Biochemist: A tryptophan sits on a loop of our target, an archaeal medium-chain acyl-CoA ligase, with acidic residues close by. The binder is a 64-residue minibinder with two helices joined by a loop.

The target sequence is MPDGRIRILDRVDDTIKSGGEWIPSSILESIIVDTTTVANAAVLGKPDDEWGEGPVAAVTPVDDTFEKESVYDQLTKAVEKGQINDWWIPDEIFTLDELPLTSTSKIQKETLRERLDLKHS

The starting binder is SPMSLQELNRAAIKIGKIRYLKENGIKINEDGSDKGLSSKVMRAYIKLAKKIFKKMKAAQEAAQ

What kind of evidence do we have?

Structural biologist: All structures and outcomes are computed, not measured, with binding changes reflecting a model's assessment of each variant's interface. Each edit is made on the binder and compared with the current lead, initially the starting design.

Biochemist: The first round is F53L, in the second helix, where Phe53 rests against target Gly19, Glu50 and that tryptophan, Trp51. Does it strengthen binding?

Structural biologist: No, predicted binding stays about the same, so Phe53 remains. Leucine keeps Glu50 and Trp51 but loses Gly19, which binder Leu5 picks up. An aromatic ring seems dispensable here.

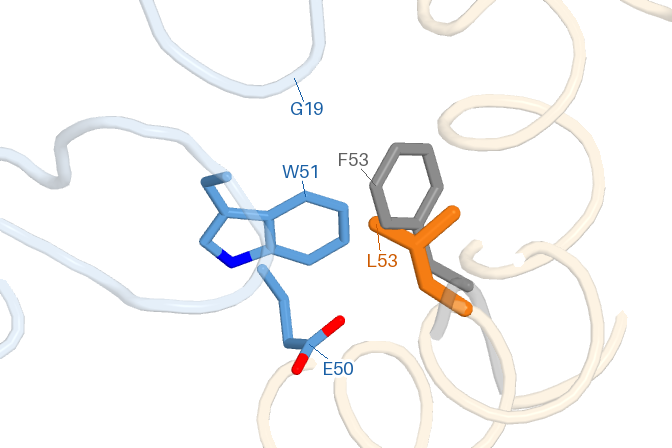
F53L beside target Gly19, Glu50 and Trp51, with the old side chain gray, the new one orange and target residues blue. Only one of the repeated predictions is pictured each time, with dashes for its possible hydrogen bonds; only those that persist from model to model count as bonds in the text.

Biochemist: In the first helix, Arg10 forms a salt bridge with target Glu21 and leans on Trp87. Is R10V favourable or unfavourable?

Structural biologist: Unfavourable in the prediction, and it is dropped. Valine makes no steady target contact, probably being too short and nonpolar to engage Glu21.

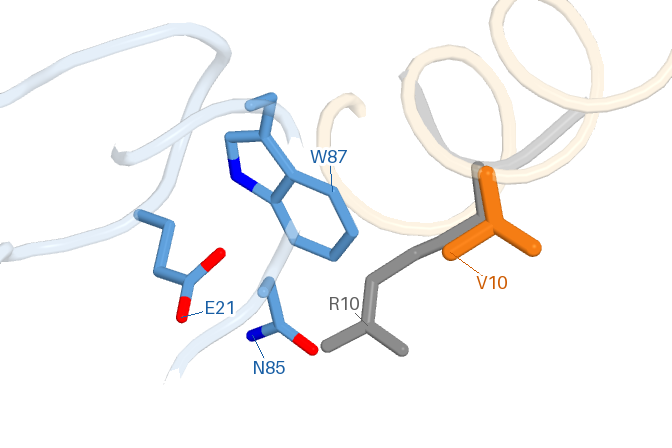
R10V with target Glu21, Asn85 and Trp87.

Biochemist: Lys50, in the second helix, bridges to target Asp48 and Asp91 and touches Trp51. What would K50E mean for engagement?

Structural biologist: Probably much weaker engagement, so lysine stays. The model cannot place this variant confidently. A carboxylate facing those aspartates would likely turn attraction into repulsion.

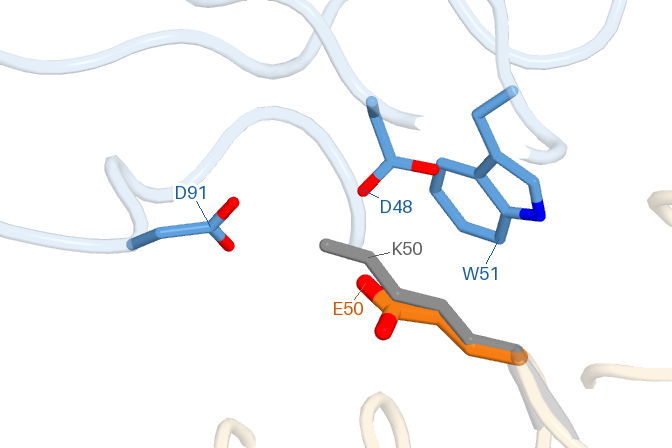
K50E, overlaid on the current lead's pose, with target Asp48, Trp51 and Asp91.

Biochemist: Asn9, in the first helix, sits against target Gly19 and hydrogen-bonds to its backbone. What does N9D do to binding?

Structural biologist: It is predicted to weaken binding greatly and is discarded. No reliable pose emerges. Aspartate is about the same size, so I suspect its negative charge, close to target Glu21.

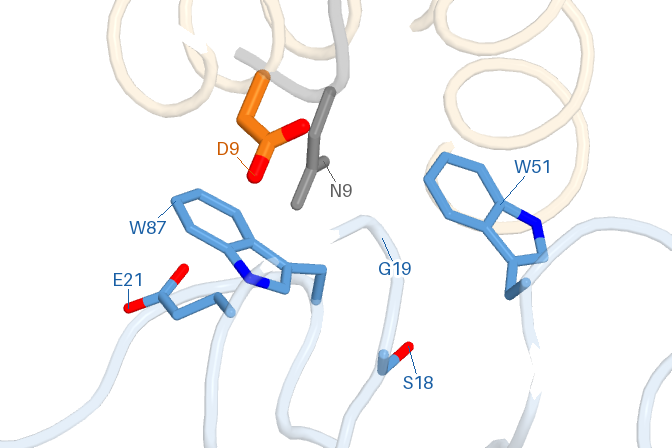
N9D with target Ser18, Gly19, Glu21, Trp51 and Trp87.

Biochemist: Leu37, in the binder's loop, only grazes target Thr76 and Glu80. Does L37K strengthen binding?

Structural biologist: No, modelled binding is about the same, and leucine is retained. Lysine stays just as peripheral, apparently too distant to pair with Glu80.

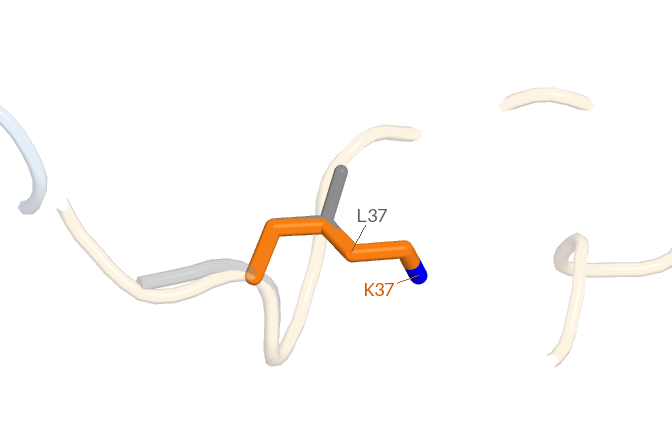
L37K, with no target residue close enough to be drawn.

Biochemist: In the same loop, Lys35 just brushes target Glu80. How would you class K35V?

Structural biologist: Favourable, by prediction, and it becomes the current lead. Valine also only brushes Glu80. Elsewhere, binder Asn9 gains a hydrogen bond to target Glu21, while binder Arg10 loses contact with Trp87. The contacts don't clearly explain the gain.

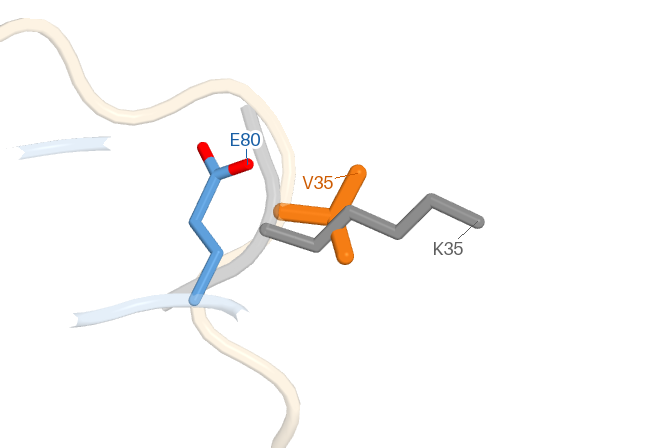
K35V with target Glu80.

Biochemist: Arg10 still has its salt bridge to target Glu21. What do you expect from R10P?

Structural biologist: Probably far weaker engagement, so it is not kept. The binding pose becomes uncertain. Proline cannot pair with Glu21 and lacks the backbone NH that a helix uses, so it may also distort the first helix.

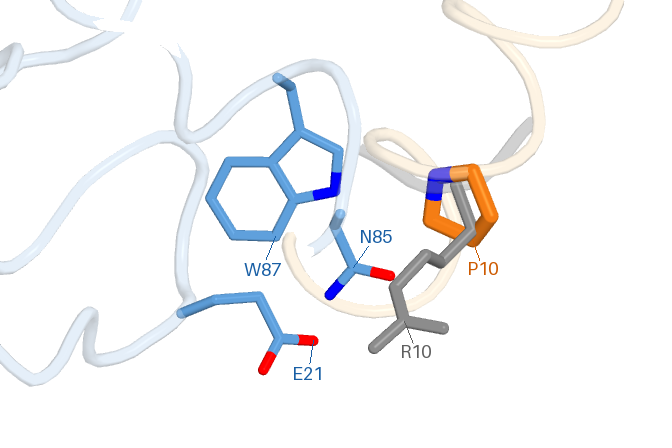
R10P with target Glu21, Asn85 and Trp87.

Biochemist: Asn9 now touches target Gly19 and hydrogen-bonds to Glu21. What does N9T do?

Structural biologist: It strengthens predicted binding and joins K35V in the current lead. Threonine hydrogen-bonds to the Gly19 backbone and nestles against Gly19 and Trp51. A hydroxyl paired with a methyl plausibly suits a spot offering both exposed backbone and an aromatic ring.

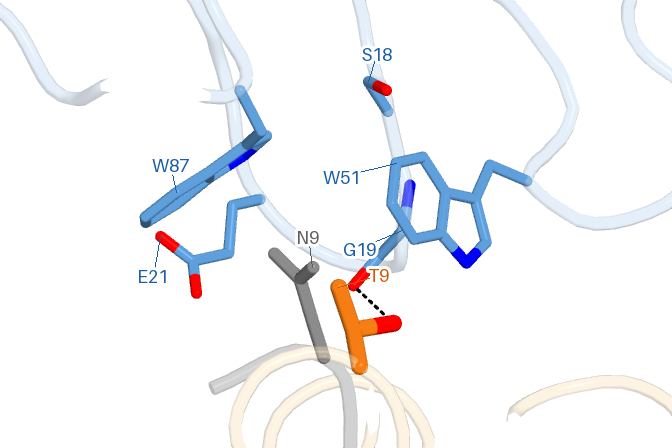
N9T with target Ser18, Gly19, Glu21, Trp51 and Trp87.

Biochemist: Arg43, in the second helix, lies against target Tyr72 and Ile89. Does R43H strengthen binding?

Structural biologist: No, computed binding is about level, and arginine stays. Histidine preserves both contacts and adds a hydrogen bond to the backbone of target Pro90. Covering this surface may matter more than carrying a charge.

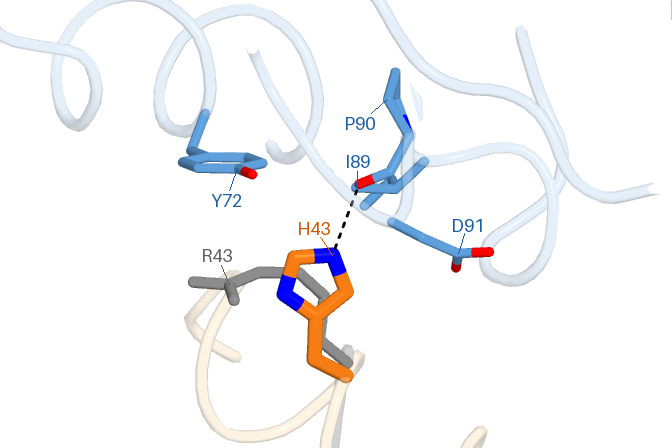
R43H with target Tyr72, Ile89, Pro90 and Asp91.

Biochemist: Thr9 has its hydrogen bond to target Gly19 and its contact with Trp51. Is T9L favourable or unfavourable?

Structural biologist: Neither; it looks neutral in the model, so threonine remains. Leucine gives up the hydrogen bond but touches Gly19, Glu21, Trp51 and Trp87. Broader packing may compensate for the lost bond.

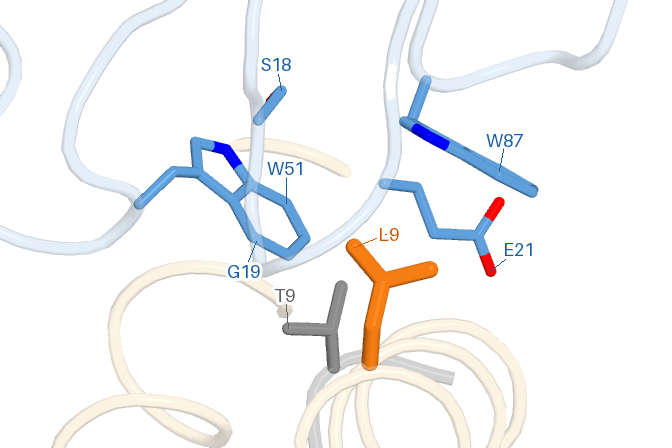
T9L with target Ser18, Gly19, Glu21, Trp51 and Trp87.

Biochemist: Asp34, in the binder's loop, lies near target Val79 and Asp86 in the starting design but has no steady contact in the current lead. What is the consequence of D34N?

Structural biologist: Probably much stronger engagement, and it is carried forward. Asparagine settles against Val79 and hydrogen-bonds to Asp86, which binder Met42 now touches too. The amide likely replaces repulsion between like charges with a hydrogen-bond donor, at almost no change in size.

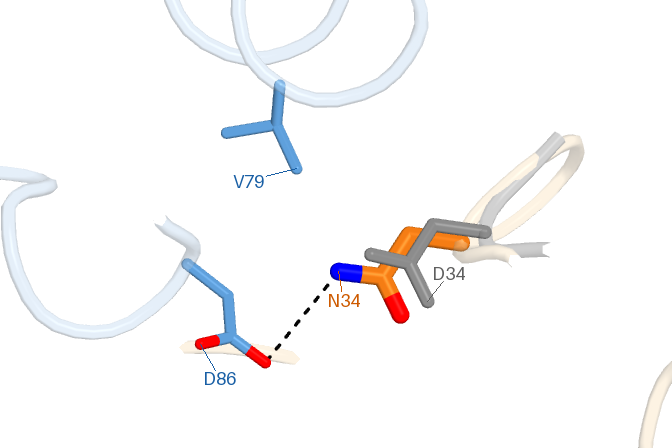
D34N with target Val79 and Asp86.

Biochemist: Lys50 now contacts target Asp48, Glu50 and Trp51, with salt bridges to Asp48 and Asp91. What does K50Q do to binding?

Structural biologist: It weakens binding in the prediction and is set aside. Glutamine keeps only Trp51, and binder Leu5 loses target Gly19 and Gly20. With neutral glutamine worse and acidic glutamate far worse, this acidic patch seems to want a positive charge.

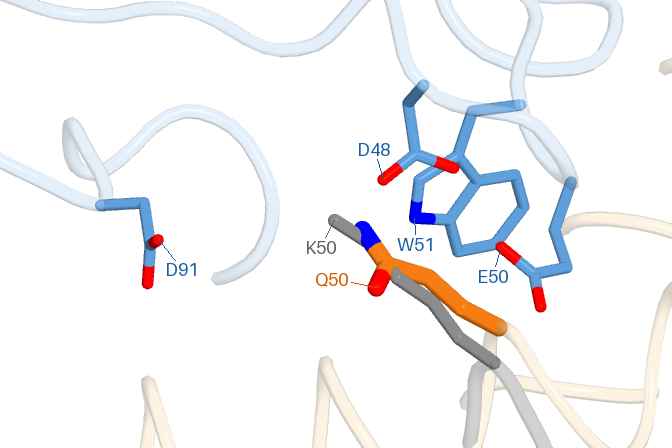
K50Q with target Asp48, Glu50, Trp51 and Asp91.

Biochemist: Arg10 pairs with target Glu21 and again touches Trp87. Does R10H strengthen binding?

Structural biologist: No, expected binding stays about the same, and we keep arginine. Histidine lies against Glu21 and hydrogen-bonds to it, and binder Gln6 also bonds to that glutamate. Set beside valine and proline, this suggests that a polar partner for Glu21 matters, even without a salt bridge.

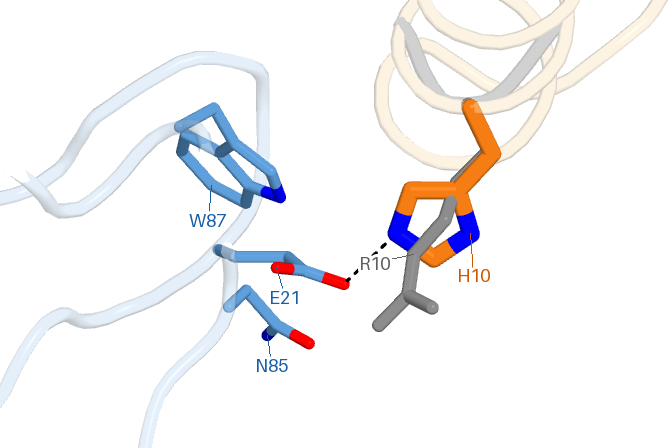
R10H with target Glu21, Asn85 and Trp87.

Biochemist: Ser39, in the second helix, touches target Tyr72, and its backbone hydrogen-bonds to Thr76. Which way does S39K go?

Structural biologist: The prediction is strongly unfavourable, so serine stays. Lysine keeps Tyr72 and gains a salt bridge to target Glu69, but the Thr76 bond goes. Binder Met42 loses Val79 and Asp86, and binder Arg43 loses Tyr72. The longer side chain may prevent the helix from seating closely.

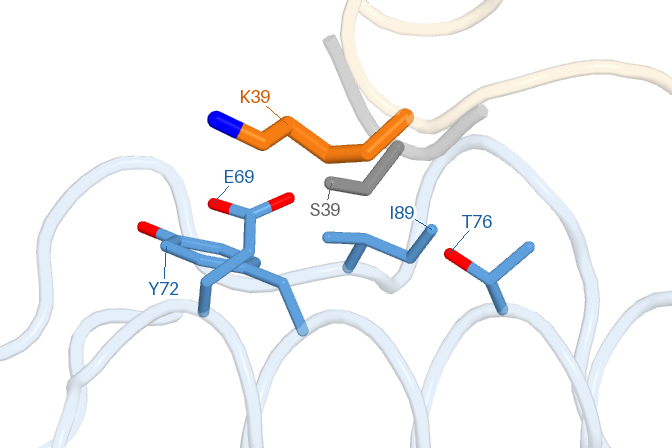
S39K with target Glu69, Tyr72, Thr76 and Ile89.

Biochemist: Met42, a turn further along, contacts target Thr76, Val79, Asp86 and Ile89. What do you predict for M42H?

Structural biologist: Probably far weaker engagement, and it is rejected. Histidine retains only Thr76 and Val79. Despite some new contacts elsewhere, binder Asn34 loses Val79 and Asp86, and binder Ser39 loses its bond to Thr76. A rigid polar ring likely fits this largely nonpolar patch less well than flexible methionine.

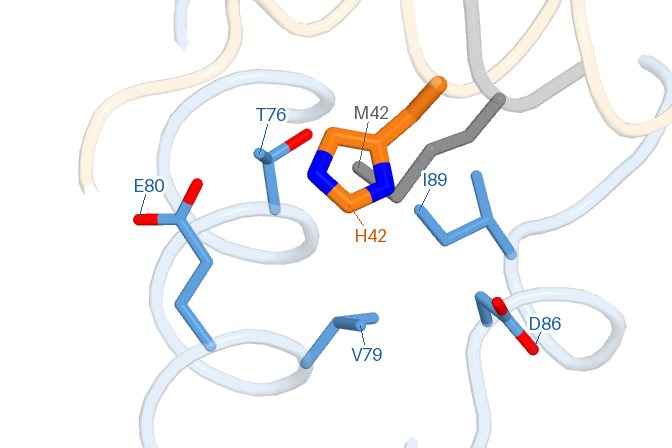
M42H with target Thr76, Val79, Glu80, Asp86 and Ile89.

Biochemist: Leu5, early in the first helix, covers target Gly19 and Gly20. What does L5M do?

Structural biologist: Nothing notable; predicted binding holds steady, and leucine stays. Methionine covers the same glycines and also reaches Trp51. Either hydrophobic side chain seems adequate.

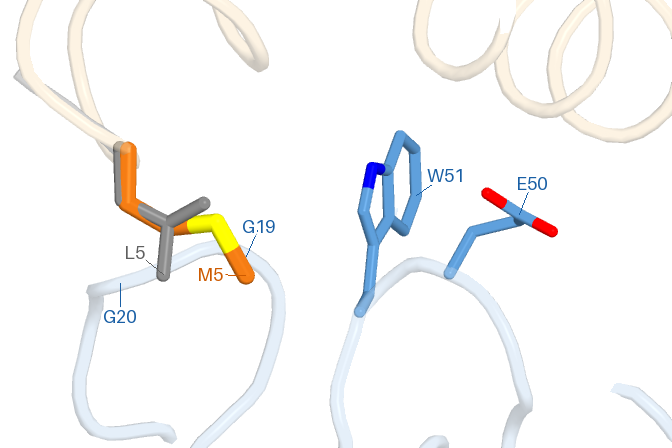
L5M with target Gly19, Gly20, Glu50 and Trp51.

Biochemist: Thr9 still hydrogen-bonds to target Gly19 and touches Trp51. Does T9Y strengthen binding?

Structural biologist: No, modelled binding gets much weaker, so threonine is kept. Tyrosine hydrogen-bonds to target Ser18 and touches Gly19, Glu21, Trp51 and Trp87, but binder Leu5 loses Gly19 and binder Ile46 loses Trp51. Since leucine is tolerated, the larger ring may exceed the available room and displace its neighbours.

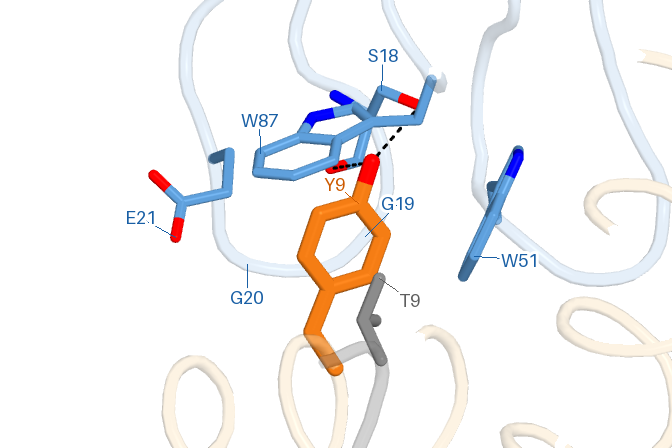
T9Y with target Ser18, Gly19, Gly20, Glu21, Trp51 and Trp87.

Biochemist: Gln6, in the first helix, rests on target Glu21. Is Q6N favourable or unfavourable?

Structural biologist: Neither; it is predicted to be neutral, and glutamine remains. Asparagine touches Glu21 and also Gly20, so a shorter amide apparently serves as well.

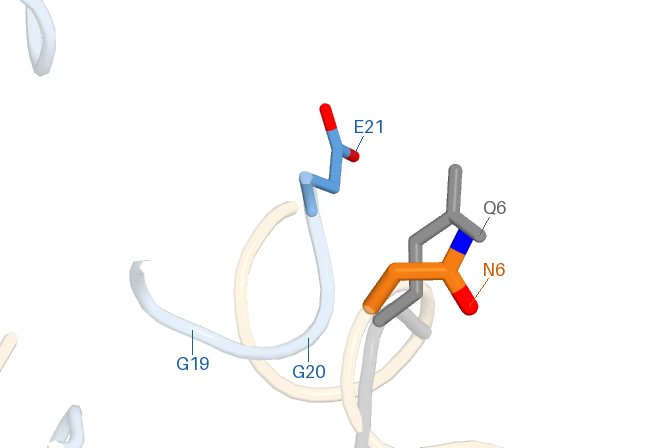
Q6N with target Gly19, Gly20 and Glu21.

Biochemist: Which design comes out best overall?

Structural biologist: The one carrying K35V, N9T and D34N. It has a confidently modelled interface and is predicted to bind far better than the starting design.

Its sequence is SPMSLQELTRAAIKIGKIRYLKENGIKINEDGSNVGLSSKVMRAYIKLAKKIFKKMKAAQEAAQ

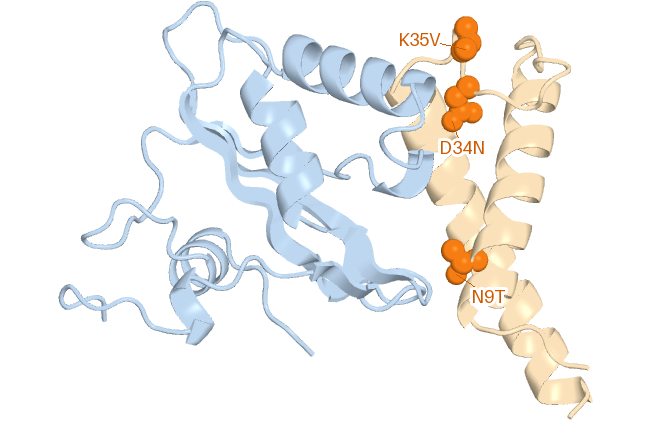
The final complex, with the target pale blue, the binder pale orange and side chains that differ from the start as orange spheres.

Biochemist: So what does this target want from a binder?

Structural biologist: The predictions favour complementing its acidic residues. Binder position 50 prefers a positive charge, lysine here, for target Asp48 and Asp91. Position 34 prefers a neutral amide beside Asp86, and position 10 an arginine or histidine for Glu21.

They also favour a close fit. Position 9 suits threonine or leucine against target Gly19 and Trp51, position 39 a small residue like serine by Tyr72, and position 42 a flexible hydrophobe like methionine over Val79 and Ile89. Binder Ile13 and Ile46 cover the target's Trp51 and Trp87, and binder Tyr45 bonds to Asp86, though these are untested. Valine is preferred at 35 for unclear reasons, while 5, 6, 37, 43 and 53 tolerate the substitutions tried.

The predictions argue against acids at 9, 34 or 50, glutamine at 50, valine or proline at 10, histidine at 42, and oversized side chains at 9 or 39, whose new contacts appear to cost their neighbours' fit.